Our target is the DNA-binding response regulator MtrA from an Anaerolineae bacterium: MSNLTKVLLVDDDPSTRHLFEAVLEYHNIQLMIAGSESEAVECLKETSPDIIVLDIVLPGKDGYKVLKTLRATPQCQCPVIATTAYYTLDSLPEFVQRGFDGYLLKPIHPENLVQYLEGVVGG

Our starting binder is an antibody Fv: VH: EVKLQQSGAELVKPGASVKLSCTASGFTLTSRAVHWVKQRPGQGLEWIGRIVPRRRNTKYDPKFQGKATITVDMYSNIAYLRLTSLTSEDTAVYYCGRIDGPGVIRLWGAGTTVTVSS VL: DIELTQSPSSVPVTLGESVSISCRSSTSVLELFGIIQLYWFLQRPGQSPQLLIYYASIRYSGVSDRFSGSGSGTDFTLRISRVEAGDFGVYYCLQSDGGLFTFGSGTKLEIK

The two are predicted to dock like this:
């Protein structure tokens, strides 16, 4: 049984994109990549991902505002987790408080990435 | 407002089956997991299982395999728990819940009481 | 099969006192990317459970700072300072393994 077949990554960081491409290809999981809010919205018009990974630091946009926009999209009722290289211990609770389903702090290790994402989708 | 509305109390005989419902309002059941939890009178919480609605992917605690079946009707926006071969051990309150950050049940129904009379 | 055993099973407490509740796991609770899959809930009489602490130590939105969680691996603690009337009920820890949940045995906090 598969509960994770489509992932939307909203991140303009080349290292993060390369990591997701390599890991998800290895596991035969479809990866869609957007570098901006507008690209993400366009992706969601075409398909409904099982999970969205959203970099909260995107060019010209507050990641929490981007989350609100994505949630207004009928295709985005799936989990959305925040990713960032820029955080403090005091800021970690804000992700869930502002409506994220979790977070994934950079740098991201390739081991267990799929296990983590599957866990978010299942539970 | 976003909520889960559970069906009303059930009084059933040993050996029978029952199907409990959990209706989503204020949101559409999609790829978010819906979980079911059992609580016997005066006892603790027991996880039964969950379904990811779009994939209809189910997982159960081993002690509930063969006892419980979780399904969903995406058209009517209802998740179901079916319990079979009822015994007095099945007398309990059954909660449904939706996963909502942070990866655990945050939105809970009010519960459905099932009483199995011997 | 992971088991979560809470102690004490019941504790009488006077308003204003502090109390600690233990949750012990038979095997290590899953931790991925620094995220410990352990949670605390309160169930007040006649109510559905409510989330207090996620990821072992992070208070959920609106939860009083009188609640704090700590621990890793197999040993976890919930501390409640200056107990108030609204704090009475049963406390549960919960672990998640890929969305497969296990509840702890429960700790009843009752007025002394």
């Amino acid at each position: 049984m598969s509960n994770l077949t489509k992932v939307l990554l909203v991140d303009d960081d080349p290292s993060t994109r390369h990591l997701f491409e390599a890991v998800l290809e290895y596991h035969n999981i479809q990866l869609m990549i957007a570098g901006s809010e507008s690209e993400a919205v366009e992706c969601l018009k075409e398909t409904s991902p099982d999970i969205i990974v959203l970099d909260i630091v995107l060019p010209g946009k507050d990641g929490y505002k981007v989350l609100k926009t994505l949630r207004a999209t009928p295709q985005c009722q799936c989990p959305v987790i925040a990713t960032t290289a820029y955080y403090t211990l005091d800021s970690l609770p804000e992700f869930v408080q502002r409506g994220f389903d979790g977070y994934l702090l950079k740098p991201i290790h390739p081991e267990n990435l799929v296990q983590y994402l599957e866990g978010v989708v299942g539970g | 407002e976003v909520k889960l509305q559970q069906s009303g109390a059930e009084l059933v005989k040993p050996g029978a089956s029952v199907k409990l419902s959990c209706t989503a309002s204020g949101f559409t059941l999609t790829s978010r997991a819906v979980h079911w939890v059992k609580q016997r009178p005066g006892q603790g919480l027991e996880w039964i299982g969950r379904i990811v609605p779009r994939r209809r992917n189910t997982k159960y605690d081993p002690k509930f395999q063969g006892k419980a079946t979780i399904t969903v009707d995406m058209y009517s926006n209802i998740a179901y728990l079916r319990l079979t071969s009822l015994t007095s051990e099945d007398t309990a309150v059954y909660y449904c819940g939706r996963i909502d950050g942070p990866g655990v049940i945050r939105l809970w129904g009010a519960g459905t009481t099932v009483t199995v009379s011997s | 099969d992971i088991e979560l055993t809470q102690s004490p099973s019941s504790v009488p407490v006077t308003l204003g006192e502090s109390v600690s509740i233990s949750c012990r796991s038979s095997t290590s609770v899953l931790e991925l990317f620094g995220i410990i899959q352990l949670y605390w809930f309160l169930q007040r009489p006649g109510q559905s459970p409510q989330l207090l602490i996620y990821y072992a130590s992070i208070r959920y939105s609106g939860v009083s700072d009188r609640f704090s969680g700590s621990g890793s691996g197999t040993d976890f603690t919930l501390r409640i300072s200056r107990v108030e009337a609204g704090d009475f009920g049963v406390y549960y820890c919960l672990q998640s393994d890929g969305g497969l949940f296990t509840f702890g045995s429960g700790t009843k906090l009752e007025i002394k």

The site runs from the target's N-terminus and the loops bearing Asp50 and Gln77, past Val96 and the Tyr103 strand, to its C-terminal helix. Binder residues carry HC or LC, for heavy or light chain, and are numbered sequentially along each; unprefixed residues are the target's. Every structure and binding change here is a computational prediction, not an observation.

## Candidate 1

Evaluating HC p.Thr28Asp, p.Arg55Asn and p.Pro102Ile together suggests much poorer binding. Originally, HC Thr28 makes a backbone hydrogen bond to Gln77, HC Arg55 forms a salt bridge with Asp50, and HC Pro102 rests on Val96. The variant has no reliable pose, so we cannot assign blame. The start remains the working design.

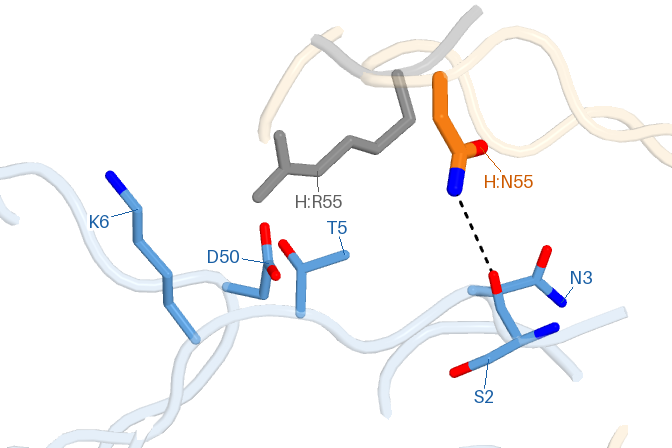
HC p.Arg55Asn near Asn3, Thr5 and Asp50, with the old side chain gray, the new one orange and target residues blue. The close-ups each come from a single predicted structure, whose polar contacts are dashed; only those that persist from model to model count as bonds in the text.

## Candidate 2

Per the model, LC p.Tyr54Lys moves binding downward. This framework position still touches Val96, but HC Pro102 and LC Tyr60 lose that contact. A flexible, charged lysine probably covers a hydrophobic valine less well than an aromatic ring. We keep the tyrosine.

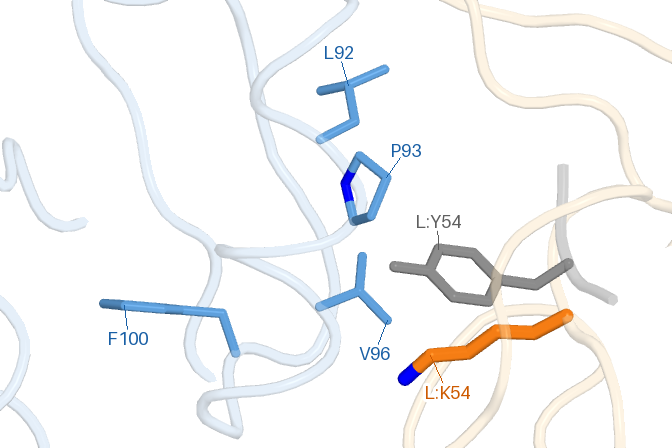
LC p.Tyr54Lys beside Pro93, Val96 and Phe100.

## Candidate 3

Following LC p.Ser96Lys, the complex shows improved predicted binding. The serine in CDR-L3 has no steady contact; lysine reaches Gly123 and hydrogen-bonds to the Gly119 backbone. Its amine plausibly suits the exposed carbonyls at the helix end, outweighing two hydrogen bonds lost elsewhere. This becomes the working design.

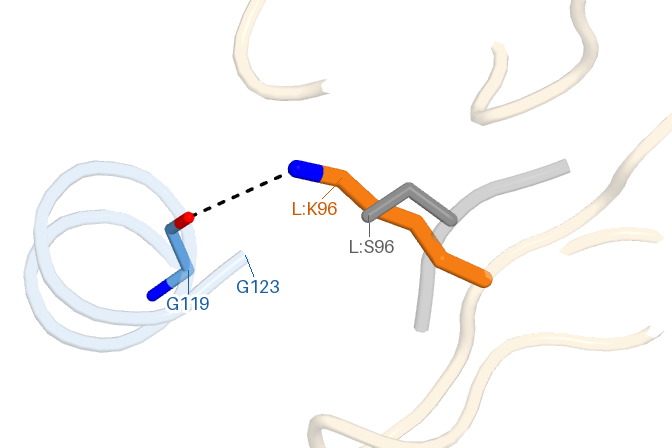
LC p.Ser96Lys with Gly119 and Gly123.

## Candidate 4

For HC p.Arg32Tyr with p.Arg54Trp, the computed call is far worse. HC Arg32 pairs with Asp101, despite nearby Arg71, and HC Arg54 pairs with Asp50. Neutral rings cannot replace those salt bridges, which may be why no dependable pose emerges. Both arginines stay.

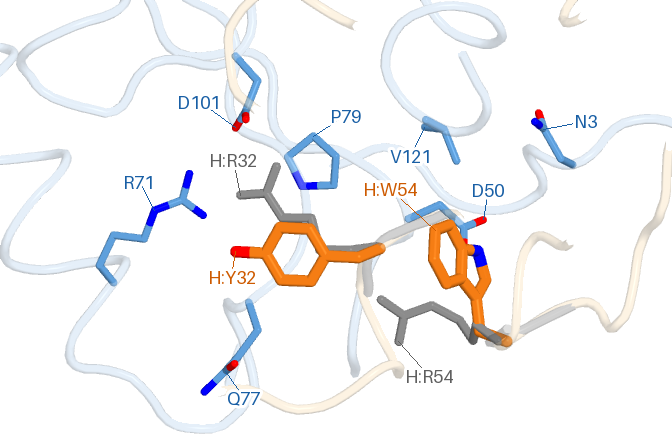
HC p.Arg32Tyr and p.Arg54Trp laid onto the earlier pose, near Asp50, Arg71 and Asp101.

## Candidate 5

As a variant of the working design, HC p.Ala33Gly with LC p.Phe33Tyr is a stronger predicted binder. In CDR-H1, glycine trades alanine's packing on Gly122 for a backbone-to-backbone hydrogen bond with Val121, perhaps by allowing a closer approach. In CDR-L1, tyrosine keeps the ring's contacts with Leu104, Ile108, His109, Asn112, Leu113 and Tyr116, and adds hydrogen bonds to the His109 and Leu113 backbone. Either could explain the gain, and both carry forward.

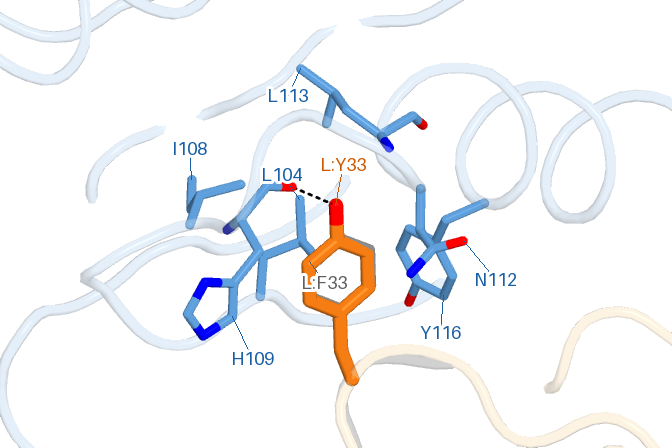
LC p.Phe33Tyr among Leu104, Ile108, His109, Asn112, Leu113 and Tyr116.

## Candidate 6

Evaluating HC p.Val104Leu suggests much poorer binding. Neither side chain steadily touches the target, so contacts do not explain this. Leucine might disturb the shape of CDR-H3. We keep valine.

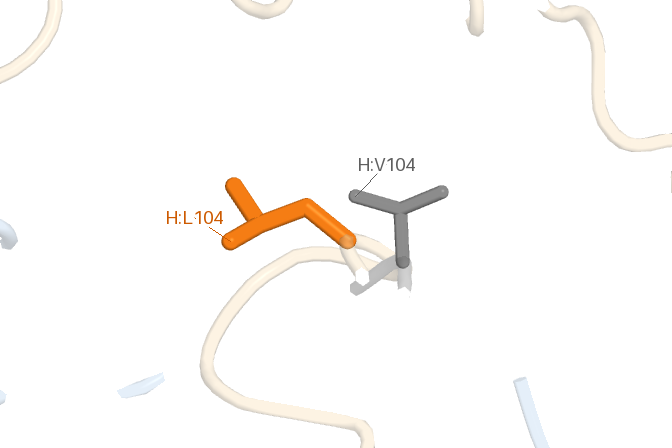
HC p.Val104Leu, with no target residue close enough to draw.

## Candidate 7

With HC p.Arg55Thr, LC p.Ile35Gln and LC p.Ile58Asp, modelled binding moves upward. HC Thr55 gives up arginine's bonds to Thr5 and Asp50 and settles against Asn3. LC Gln35 keeps isoleucine's packing on Tyr103 and Tyr116 while hydrogen-bonding to the former's backbone and to the latter. LC Asp58 only grazes Pro93, where isoleucine packed. The glutamine's bonds are a plausible, but not isolated, source of the gain. All three join the working design.

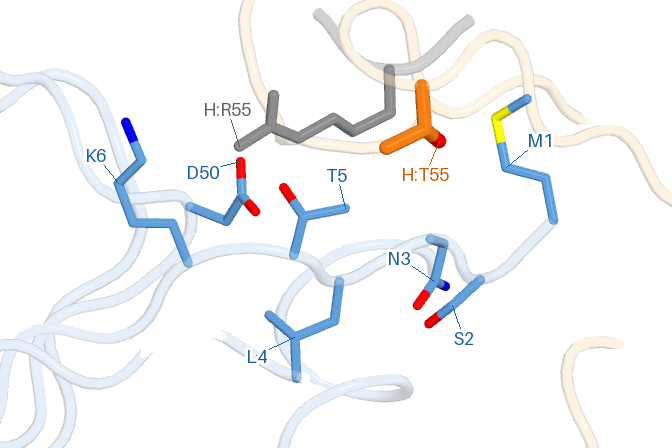
HC p.Arg55Thr near Asn3, Thr5 and Asp50.

## Candidate 8

Following HC p.Phe27Ile, HC p.His35Asn and LC p.Gly99Thr, the complex shows impaired predicted binding. HC position 27 and LC position 99 only brush the target, before and after. The shorter HC Asn35 loses histidine's hydrogen bond to the Gly122 backbone, a possible cause. None is kept.

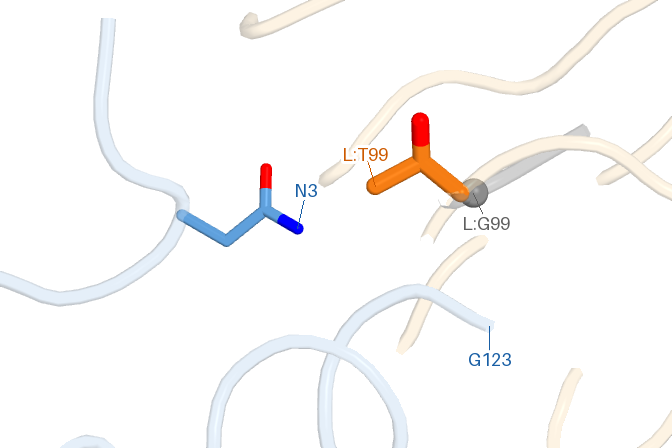
LC p.Gly99Thr near Asn3 and Gly123.

## Candidate 9

For HC p.Pro102Tyr with LC p.Lys96His, the model's call is far worse. The tyrosine abandons proline's contact with Val96, and histidine, lacking lysine's reach, loses the Gly119 hydrogen bond. Either loss could matter, and we keep neither mutation.

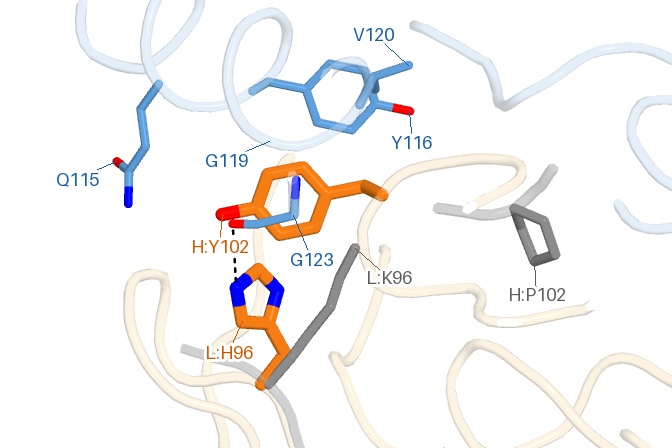
HC p.Pro102Tyr and LC p.Lys96His near Gly119, Val120 and Gly123, with the old binder laid onto the new pose.

## Candidate 10

The variant with HC p.Asp100Tyr, LC p.Tyr54Arg and LC p.Tyr55Gln is expected to bind far more weakly. Replacing HC Asp100 removes a like-charge pairing with Asp101 but adds no steady contact. LC Arg54 again puts charge against Val96, and LC Gln55 nearly loses the ring's contact with Tyr103. CDR-H1 also sheds hydrogen bonds. The damage may be shared; the working design stands.

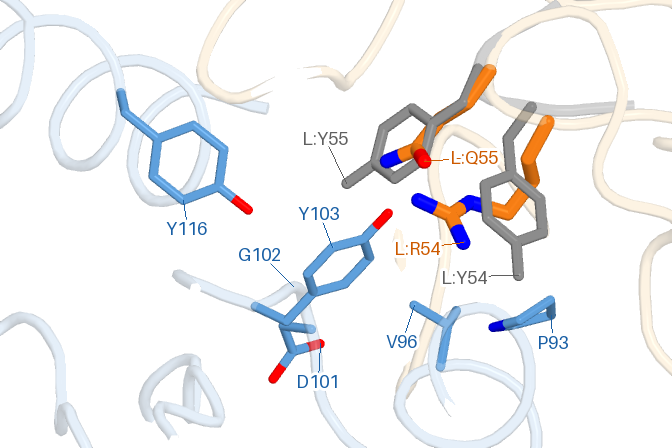
LC p.Tyr54Arg and p.Tyr55Gln near Val96 and Tyr103.

## Candidate 11

Evaluating LC p.Leu32Ile suggests essentially unchanged binding. Both isomers lie against Asn112, Gln115 and Tyr116, so this helix face seems indifferent to where the side chain branches. Leucine stays.

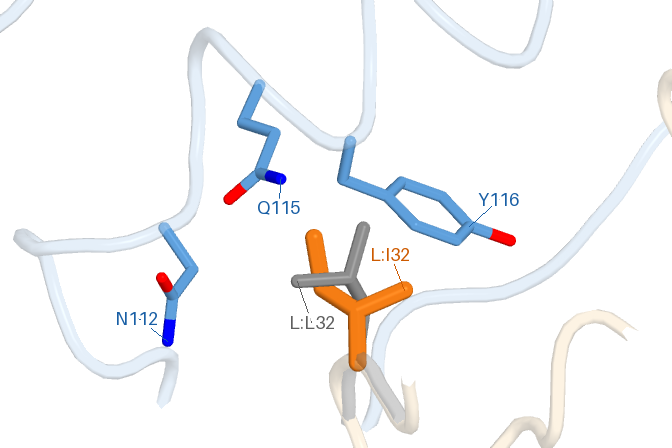
LC p.Leu32Ile against Asn112, Gln115 and Tyr116.

## Candidate 12

Per the model, HC p.Arg54Phe moves binding neither up nor down. The ring keeps contact with Ser48 but loses the Asp50 salt bridge and the hydrogen bonds to the Ser48 and Pro49 backbone. Those bonds appear dispensable, perhaps because water competes for them. We retain arginine.

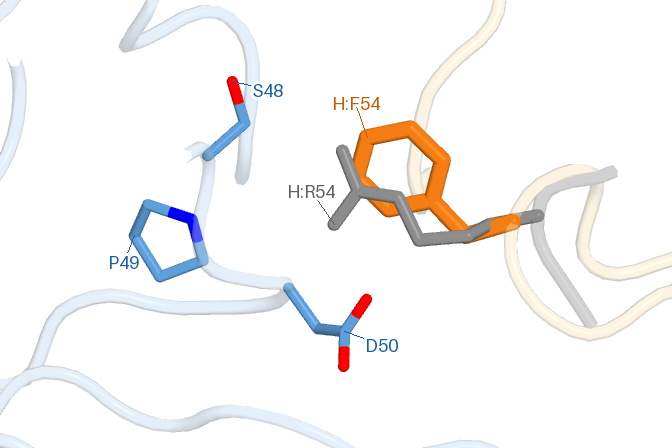
HC p.Arg54Phe beside Ser48, Pro49 and Asp50.

## Candidate 13

Following HC p.Gly33Lys, p.Thr55Leu and p.Asn57Ile, the complex shows severely impaired predicted binding. HC Lys33 bonds to the Gly119 and Val120 backbone, but glycine's Val121 bond disappears and the pose shifts. HC Leu55 loosens the Asn3 contact, and HC Ile57 loses asparagine's bond to the Met1 backbone. Bulk in glycine's place may displace the binder, although the three effects are entangled. We discard them.

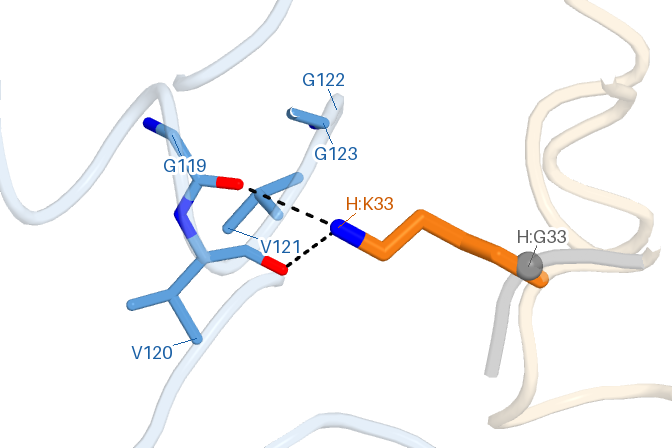
HC p.Gly33Lys near Gly119 through Gly123, with the old binder laid onto the new pose.

## Candidate 14

For LC p.Tyr55Trp with p.Ser61Val, the computed call is no real difference. Tryptophan extends tyrosine's Tyr103 contact to Val96 and Gly102, and valine packs against Gln97, which serine only skims. However, HC Pro102 leaves Val96 and LC Gln35 stops packing on Tyr103, so gains and losses may cancel. Neither mutation is adopted.

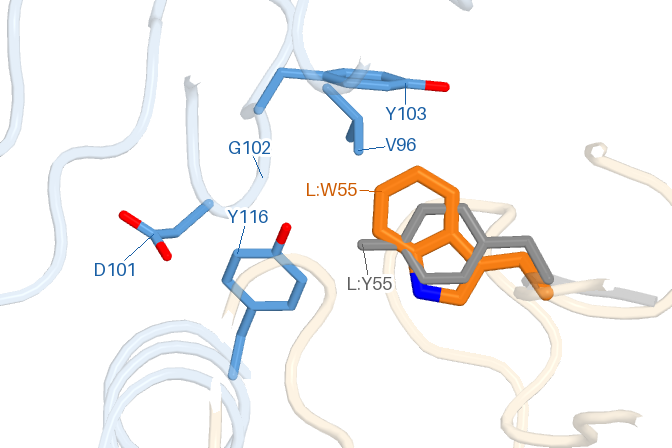
LC p.Tyr55Trp near Val96, Gly102 and Tyr103.

## Candidate 15

As a variant of the working design, HC p.Arg54Gln is predicted to bind about equally well. One hydrogen bond to Asp50 replaces arginine's salt bridge and backbone bonds. Charge again seems optional here, which casts suspicion on HC p.Arg32Tyr in candidate 4, though tryptophan's bulk remains a possible cause. Arginine stays.

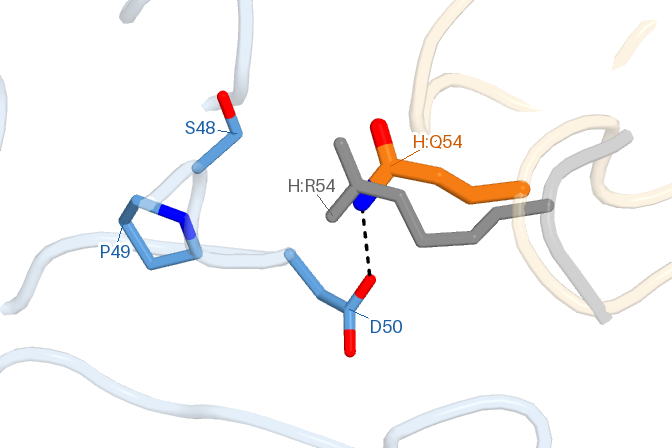
HC p.Arg54Gln beside Ser48, Pro49 and Asp50.

## Candidate 16

Evaluating HC p.Ser31Met, HC p.His35Tyr and LC p.Tyr55Val suggests poorer binding. Methionine still touches Asp50 but loses serine's hydrogen bond to its backbone. HC Tyr35 loses the Gly122 bond, and the small LC Val55 no longer reaches Tyr103. Any of these could contribute, and none is kept.

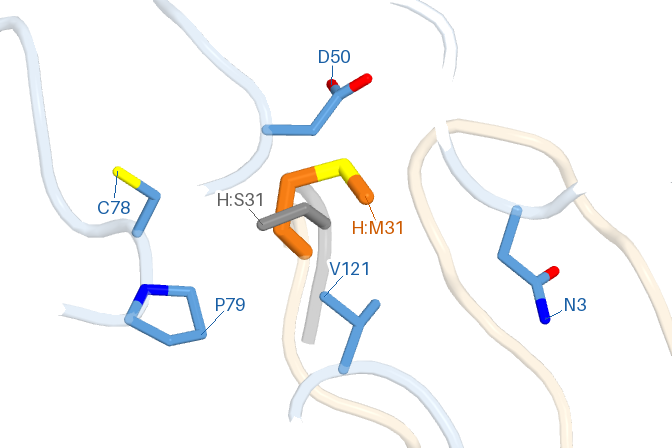
HC p.Ser31Met near Asp50, Cys78 and Pro79.

## The design and its target

The best design overall is candidate 7, carrying HC p.Ala33Gly and p.Arg55Thr with LC p.Phe33Tyr, p.Ile35Gln, p.Ile58Asp and p.Ser96Lys. It has a confidently modelled interface and is predicted to bind far better than the start.

Its sequence is: VH: EVKLQQSGAELVKPGASVKLSCTASGFTLTSRGVHWVKQRPGQGLEWIGRIVPRTRNTKYDPKFQGKATITVDMYSNIAYLRLTSLTSEDTAVYYCGRIDGPGVIRLWGAGTTVTVSS VL: DIELTQSPSSVPVTLGESVSISCRSSTSVLELYGQIQLYWFLQRPGQSPQLLIYYASDRYSGVSDRFSGSGSGTDFTLRISRVEAGDFGVYYCLQKDGGLFTFGSGTKLEIK

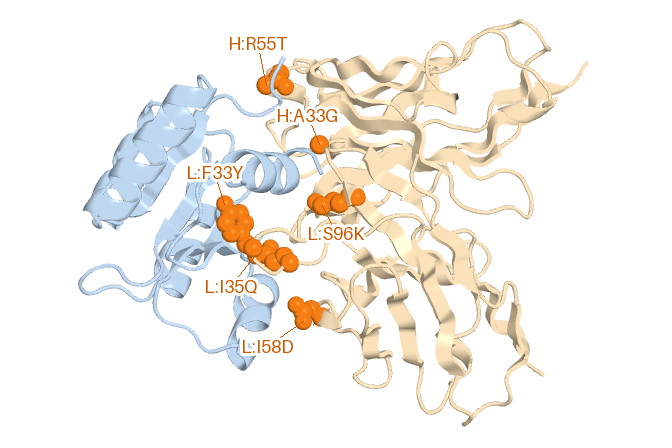
The whole final complex, target pale blue and binder pale orange, with side chains that differ from the start as orange spheres.

So what does this target want? The predictions favor hydrogen bonds to its backbone, especially around the C-terminal helix. A long donor, LC Lys96, reaches Gly119, the only gain traced to a single mutation. Evidence from combined mutations favors tiny HC Gly33 at Val121, HC His35 at Gly122, a hydroxyl-bearing ring at LC Tyr33, and an amide at LC Gln35 against Tyr103 and Tyr116.

The predictions also favor aromatic rings at LC positions 54 and 55, covering Val96 and Tyr103, and more tentatively HC Pro102 at Val96 and positive HC Arg32 opposite Asp101. HC position 54 tolerates phenylalanine or glutamine, and LC position 32 takes isoleucine. They argue against positive charge at LC position 54, probably against bulk at HC position 33, and against leucine for HC Val104, even though that residue makes no steady contact with the target.